# Designing a minibinder against a YdeI/OmpD-associated protein

An arginine on one of the target's strands met the binder through both its backbone and its side chain, where a binder strand and helix came together. The target was a bacteriocin-protection protein of the YdeI/OmpD-associated family from Nocardiaceae, and the binder was a 94-residue miniprotein.

Target sequence: MERRNTVERPIVHFDTGAQFRDWLADNHGRTEGVWVKIAKKSSAYSSLSYEDAVNAALCYGWIDGQARRLDDDFYLQGFTPRRARSPWSMSNVRRVEVLAQQGLIAPAGQAEIDRAKADGRWDRALAGPSA

Starting binder sequence: SFLEDKYIVTITLKDGNAKLSIADGEGTPNNPPPQEMLNILVEISDALVAKDQKALDAAMQELKDAFPQYDVESEAGTDDDGNDYLRVTLTKRQ

A model of the two together, with the target as the first chain:
Amino acid sequence: MERRNTVERPIVHFDTGAQFRDWLADNHGRTEGVWVKIAKKSSAYSSLSYEDAVNAALCYGWIDGQARRLDDDFYLQGFTPRRARSPWSMSNVRRVEVLAQQGLIAPAGQAEIDRAKADGRWDRALAGPSA
Amino acid sequence: SFLEDKYIVTITLKDGNAKLSIADGEGTPNNPPPQEMLNILVEISDALVAKDQKALDAAMQELKDAFPQYDVESEAGTDDDGNDYLRVTLTKRQ
């Protein structure tokens, strides 16, 4: 009964957060999202860090999703565009504030911030800190 | 550095593979854990796929040791589709 998702989500390997931000500059409109390959701690291979991937996604209004096992060296971390009314956590508000101070928020990311401020999600997140 | 009060991690086993879903206690998705926490959760996932109880026990203890501010609980089960899962819940101590 469940409809299979037929839209293929690409798998991409980046060496740096900047490379993922560059990819997002051209590709942030892809509603299917992306699987980012992240090297496991024990791997002899390298990749951008999970933290750099999260920060790059937030710059473009994208958000982390599920992680999936790939092989002994890498796992896949999913990222998709944020849905228009998705809730914001305090941690993501604070991450975005840091990125904004660094001048890294792209117009698509700023649009998501502006929407959250306009509809109260931003203020709700600030009122209930997780730490 | 950007810690939540609660993480609910579901590791689902399907067709010899594993996927991880992470939510907070309010049901807010997209709350990325600290890098160290995710690294250990990936080790737990690998131990589950390998059916390596010794590695699973070691990774679970590593999680408790690295994040002593949290109570760590786990629960095994089977979802509605017949897939086995492990749910790991980290709840910040008061």

Every structure and every effect on binding described here came from computational prediction, and none was measured.

In the starting model, the binder's second strand paired with that arginine, target R69, and with target A67. The following loop crossed target D64, P87 and N92, and the binder's first helix lay against target Y50, Y75, K40 and R69. The binder's N-terminus reached the target helix carrying S91, R94 and R95. Each round made one replacement in the parent sequence, meaning the best binder up to that point, and was judged against it.

## The loops and the helix

Round 1 made P33V in the loop before the binder's helix, where the proline rested against target Y50. Predicted binding was preserved, and the parent sequence was kept. The valine also lay against Y50 and added a hydrogen bond to it through its backbone, while binder N30 lost its backbone hydrogen bond to target N92. The gain and the loss may have offset each other.

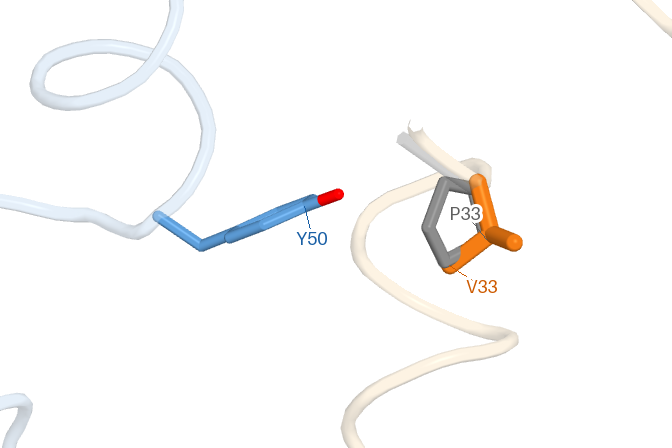
P33V beside target Y50, with the old side chain in gray, the new one in orange and the target's residues in blue. Dashes in these pictures mark polar contacts in a single prediction; the text goes by what most predictions agree on, which may be fewer bonds.

Round 2 made L3Y near the binder's N-terminus, where the leucine had no consistent contact with the target. The change seemed to hurt modelled binding and was dropped. The tyrosine found no lasting partner either, so the contacts did not explain the result.

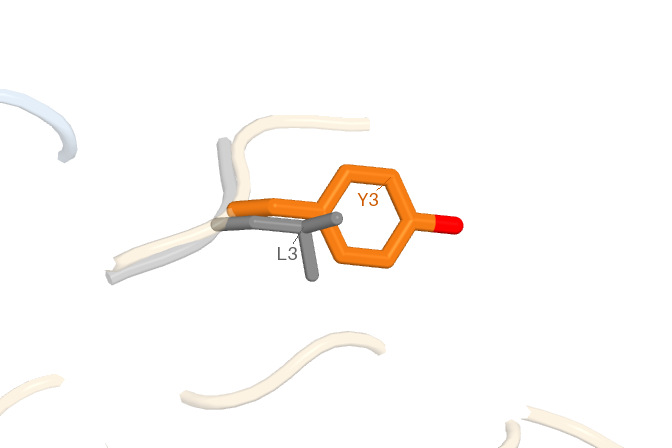
L3Y, with no target residue near enough to be drawn.

Round 3 made D46N in the binder's helix, where the aspartate formed salt bridges with target K40 and R69. The computed effect was strongly unfavorable for binding, and D46 stayed. The variant could not be placed on the target with confidence, so its contacts were unknown. Asparagine is close to aspartate in size but neutral, which suggested that the charge between these basic residues mattered.

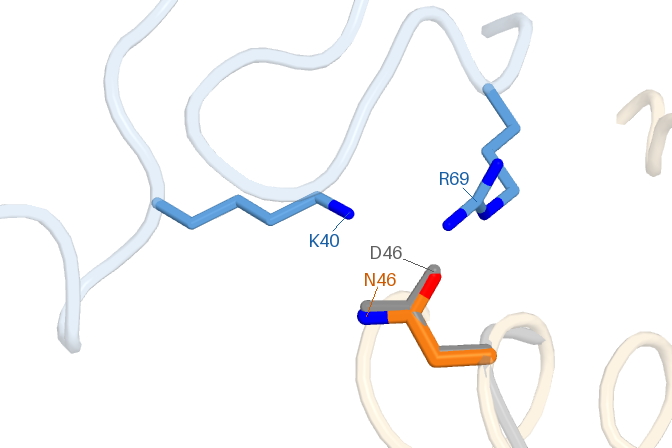
D46N laid onto the parent sequence's pose, with target K40 and R69.

## The paired strand and the neighboring helix

Round 4 made K19I in the binder's second strand, where the lysine only grazed target Q66, A67 and R68. The predicted interaction gained strength, and the variant became the parent sequence. The isoleucine packed against Q66, and binder N31 picked up a hydrogen bond to target S91. A beta-branched residue probably suited the strand, and removing a positive charge near R68 may also have helped.

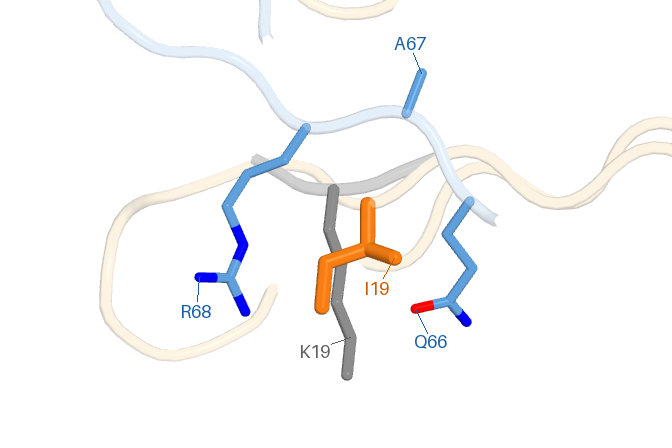
K19I with target Q66, A67 and R68.

Round 5 made S21A further along that strand, removing a hydroxyl that hydrogen-bonded to target Q66. With alanine, the binder was predicted to hold the target about as firmly, and the parent sequence stood. The methyl group hardly reached Q66, so the serine's hydrogen bond appeared to contribute little.

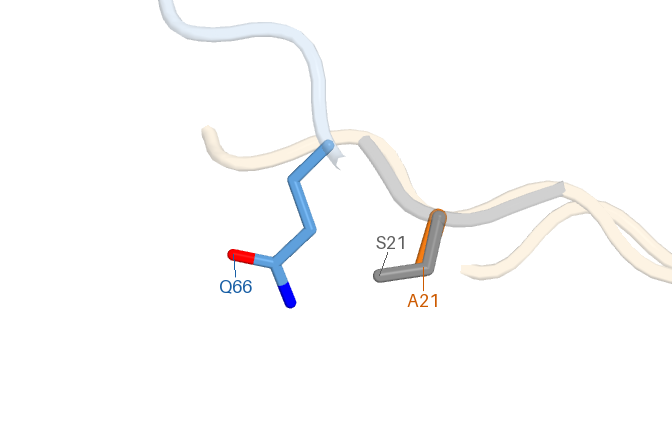
S21A next to target Q66.

Round 6 made D46Q, again replacing the binder aspartate that paired with target K40 and R69. Calculations indicated that it strongly disfavored complex formation, and it was discarded. No reliable arrangement of the complex emerged. A longer neutral amide served no better than the shorter one, supporting the inference that this site needed a negative charge and that hydrogen-bonding capacity was not enough.

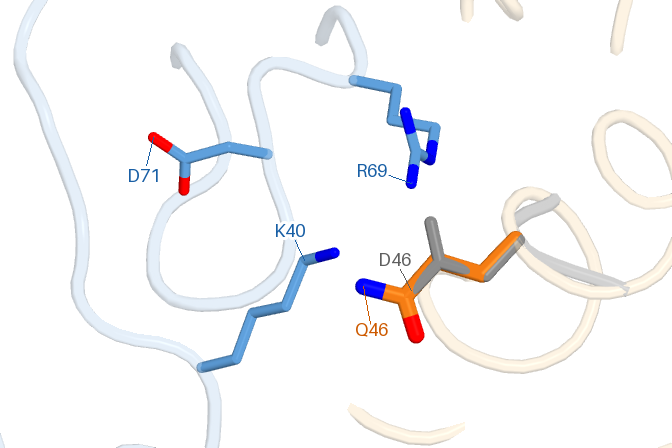
D46Q superimposed on the parent sequence's pose, with target K40, R69 and D71.

Round 7 made S21T at the binder serine that bonded to target Q66. Binding was preserved in the prediction, so serine was retained. Threonine kept the hydrogen bond, and its extra methyl group and preference for strands apparently added nothing here.

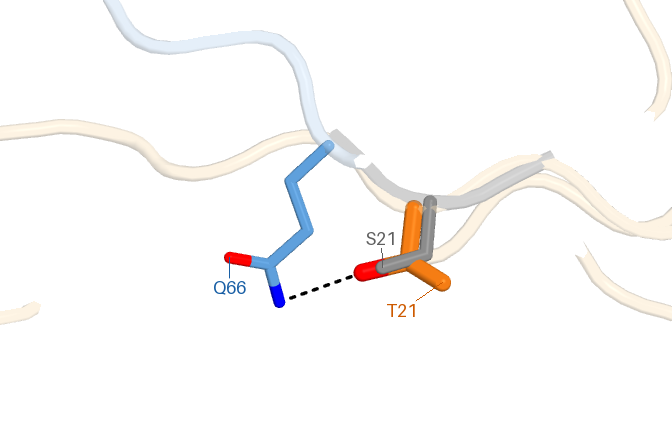
S21T next to target Q66.

## The central loop and the N-terminus

Round 8 made N31T in the binder's central loop, where the asparagine had been hydrogen-bonding to target S91 since K19I. The change seemed to help predicted binding and was carried forward. The threonine sat against target S89 instead of bonding to S91. Its compact, branched side chain may have fitted this stretch better or steadied the loop, enough to outweigh the lost bond.

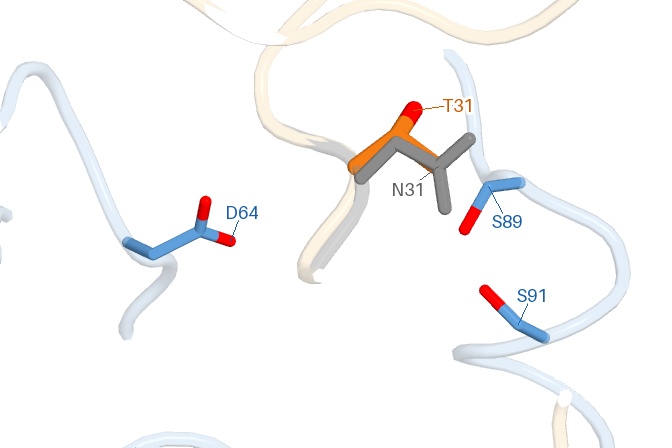
N31T among target D64, S89 and S91.

Round 9 made F2L at the binder's N-terminus, where the ring lay against target R94, R95 and V98. The computed effect was neutral for binding, and phenylalanine remained. Leucine still touched R94 and R95 but no longer reached V98, which suggested that neither the aromatic ring nor the V98 contact was essential.

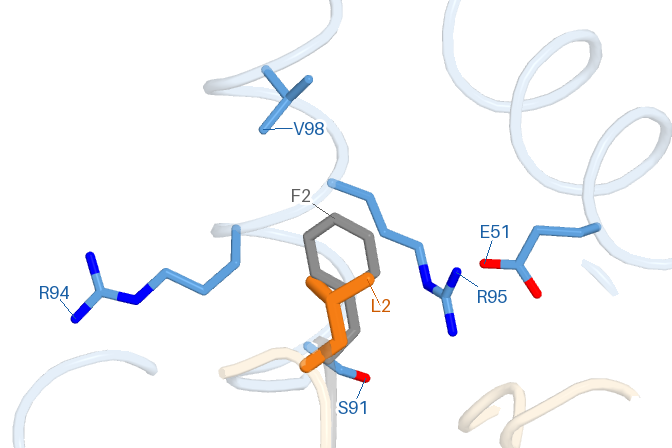
F2L with target E51, S91, R94, R95 and V98.

Round 10 made P32V in the central loop. This binder proline nestled among target Y50, V54, D64, N92 and R95, and its backbone hydrogen-bonded to R95. The modelled interaction lost strength against the parent sequence, which was kept. Valine still met Y50, V54 and R95 but gave up D64, N92 and the hydrogen bond, and binder T31 came away from target S89. The proline ring probably held the loop in a shape that supported both its own contacts and its neighbor's.

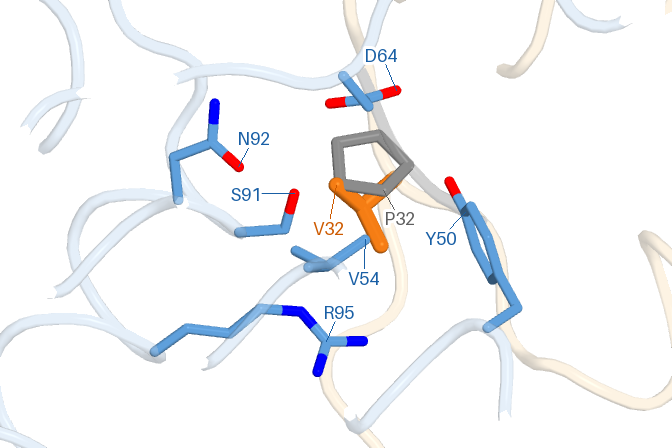
P32V among target Y50, V54, D64, S91, N92 and R95.

## The target's tyrosine patch, helix and strand edge

Round 11 made L38Y in the binder's helix, where the leucine packed against target Y50 and Y75. With tyrosine, the binder was expected to hold the target just about as firmly, and the replacement was not adopted. The new ring kept that packing and hydrogen-bonded to target Q77. The cost of fitting a rigid ring or drawing its hydroxyl out of water may have cancelled any benefit.

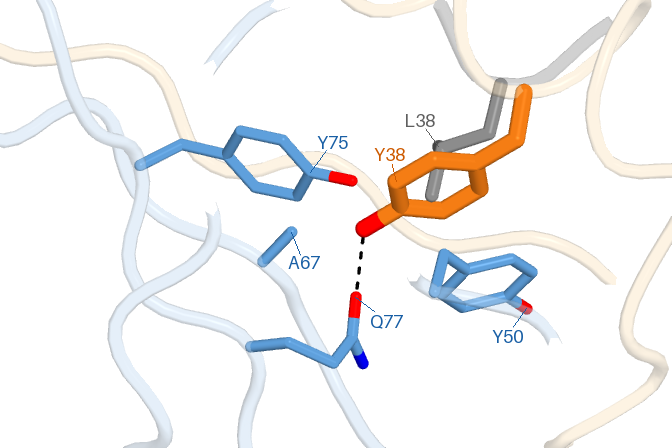
L38Y with target Y50, A67, Y75 and Q77.

Round 12 made E4I in the binder's N-terminal loop. In the parent sequence, the glutamate lay against target M90 and S91 and hydrogen-bonded to both the backbone and the side chain of S91. Calculations indicated that the replacement disfavored complex formation, so E4 stayed. Isoleucine only brushed S91, and binder T31 lost touch with target S89. A carboxylate suits the free backbone amides at the start of a helix, and the glutamate probably capped the target's helix in a way that a hydrocarbon could not.

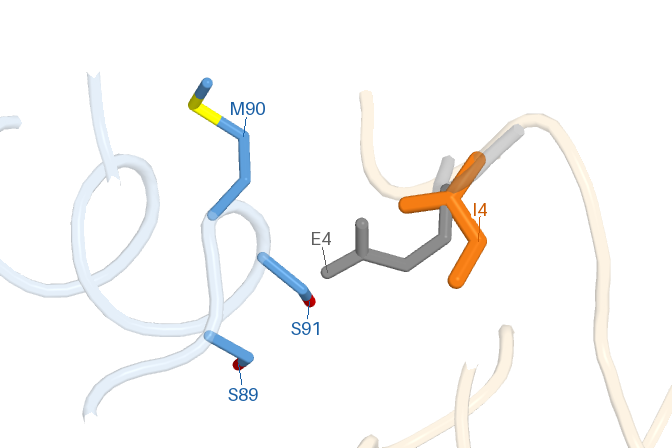
E4I near target S89, M90 and S91.

Round 13 made A18T in the binder's second strand, where the alanine shared a backbone hydrogen bond with target R69. Predicted binding was preserved, leaving the parent sequence unchanged. Threonine made the same bond, as was reasonable for a pairing that ran through main-chain atoms.

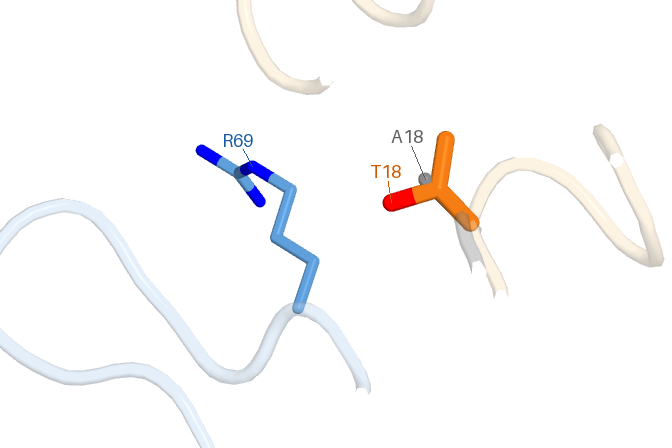
A18T beside target R69.

Round 14 made L38M, returning to the binder leucine that rested on target Y50 and Y75. The change seemed to help computed binding, and it joined K19I and N31T in the parent sequence. Methionine touched the same tyrosines, while binder L20 stopped packing against target A67. The contacts alone did not account for the gain, although a flexible, unbranched chain may have conformed better to the aromatic rings.

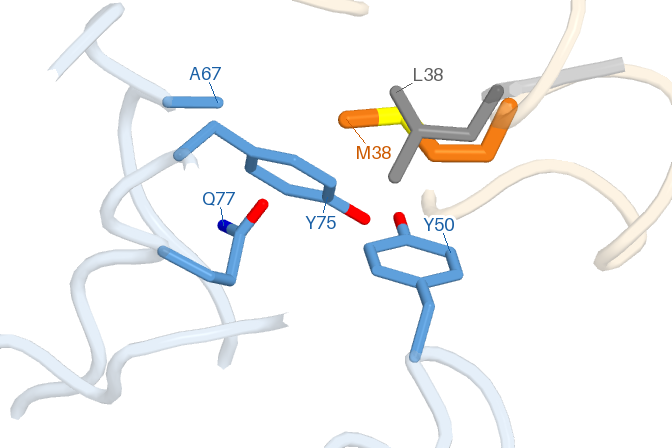
L38M with target Y50, A67, Y75 and Q77.

Round 15 made V49D in the binder's helix, where the valine leaned on target R69. The predicted effect was neutral for binding, and valine was kept. The aspartate stayed against R69 and formed a salt bridge with it. Binder L20 regained its packing with target A67, but binder N17 lost its packing with R69. Since binder D46 already paired with this arginine, another acid may have had little to add.

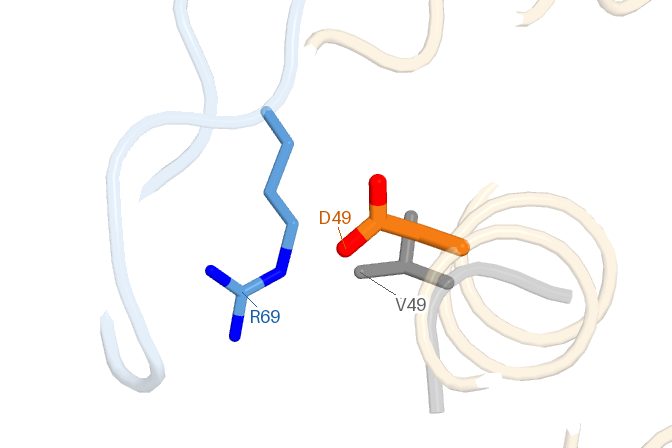
V49D beside target R69.

Round 16 made S21L, putting a larger nonpolar group where the binder's serine hydrogen-bonded to target Q66. The modelled interaction kept the strength of the parent sequence, which remained in place. Leucine made only glancing contact with Q66, so its added bulk apparently found little to pack against.

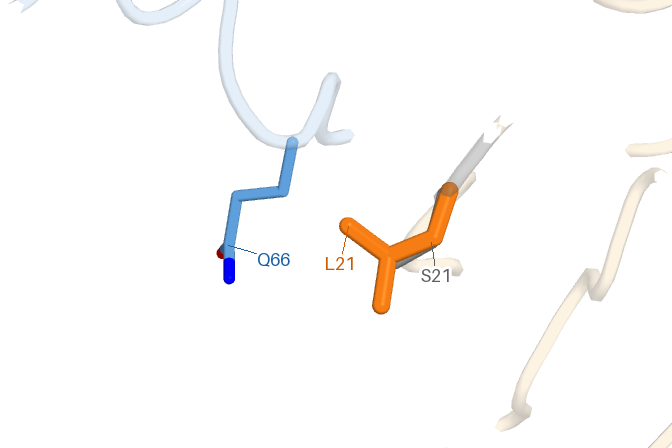
S21L next to target Q66.

Round 17 made M38K at the binder methionine lying on target Y50 and Y75. With lysine, the binder was predicted to hold the target about as firmly, and methionine stayed. Lysine packed against the same rings and hydrogen-bonded to target Q77, and binder L20 again met the side chain of target A67. The long, unbranched stem of lysine probably stood in for methionine, with Q77 accommodating its charged tip.

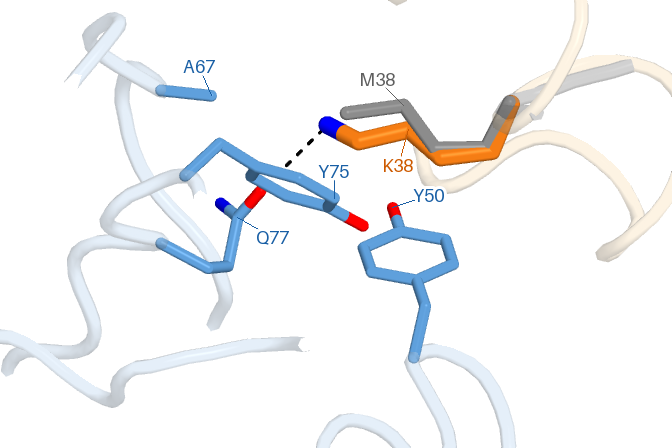
M38K with target Y50, A67, Y75 and Q77.

## The strand and the N-terminal loop

Round 18 made S21Y, placing an aromatic ring at the binder serine that bonded to target Q66. Calculations indicated that it was neutral toward complex formation, and it was not carried forward. The tyrosine scarcely touched Q66, although binder I19 gained packing with target R68 and binder L20 with target A67. As with alanine, threonine and leucine, the side chain at this position appeared to matter little.

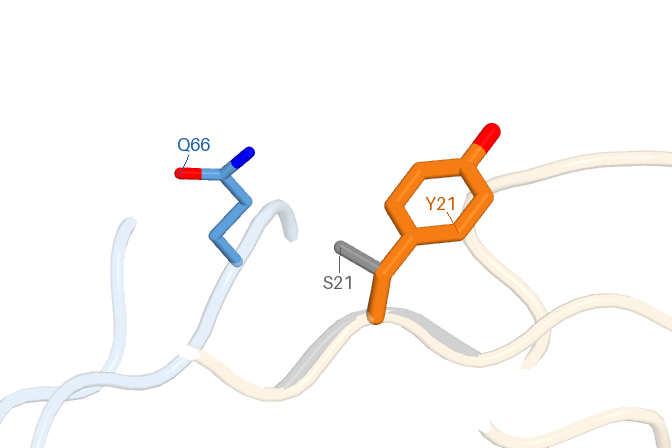
S21Y next to target Q66.

Round 19 made F2D, exchanging the binder ring that covered target R94, R95 and V98 for a short acid. Computed binding was preserved, and the parent sequence was retained. The aspartate touched only R94, while the backbone of binder P33 gained a hydrogen bond to target R95. That bond or a general attraction to the arginines may have made up for the lost packing, or the packing may have been worth little to begin with.

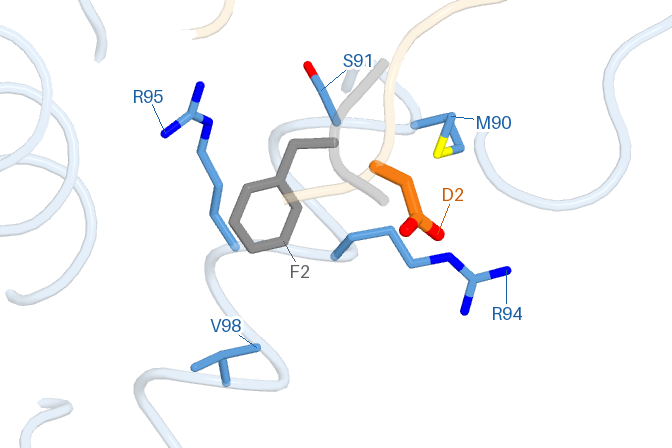
F2D with target M90, S91, R94, R95 and V98.

## The whole interface

The best design overall carried K19I, N31T and L38M. It was predicted to bind far better than the starting design, and its interface was modelled with confidence.

Final binder sequence: SFLEDKYIVTITLKDGNAILSIADGEGTPNTPPPQEMMNILVEISDALVAKDQKALDAAMQELKDAFPQYDVESEAGTDDDGNDYLRVTLTKRQ

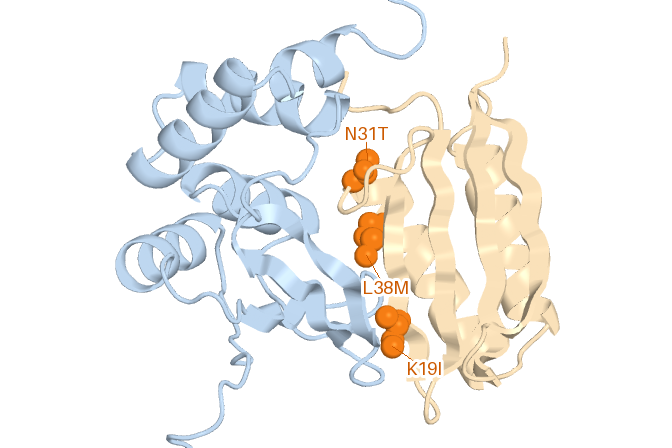
The final complex, with the target in pale blue, the binder in pale orange and the side chains that differ from the start as orange spheres.

Above all, the predictions favored aspartate at binder position 46, between target K40 and R69. They also favored glutamate at binder position 4, hydrogen-bonding to the start of the target helix at M90 and S91, and proline at binder position 32, seated among target Y50, V54, D64, N92 and R95.

Around those anchors, the models preferred side chains that packed well. Isoleucine at binder position 19 lay against target Q66, flanked by the backbone pairing of binder A18 and L20 with target R69 and A67. Threonine at binder position 31 suited target S89. At binder position 38, a long, flexible chain suited target Y50 and Y75, with lysine faring about as well as methionine. Binder N30, Q35 and V42 also sat in the interface but were never varied.

Binder positions 2, 18, 21, 33 and 49 tolerated the replacements tried, and an extra hydrogen bond or salt bridge did not ensure better predicted binding. The predictions argued most strongly against a neutral amide at binder position 46. They also disfavored valine at 32, isoleucine at 4 and, for reasons the contacts did not reveal, tyrosine at 3.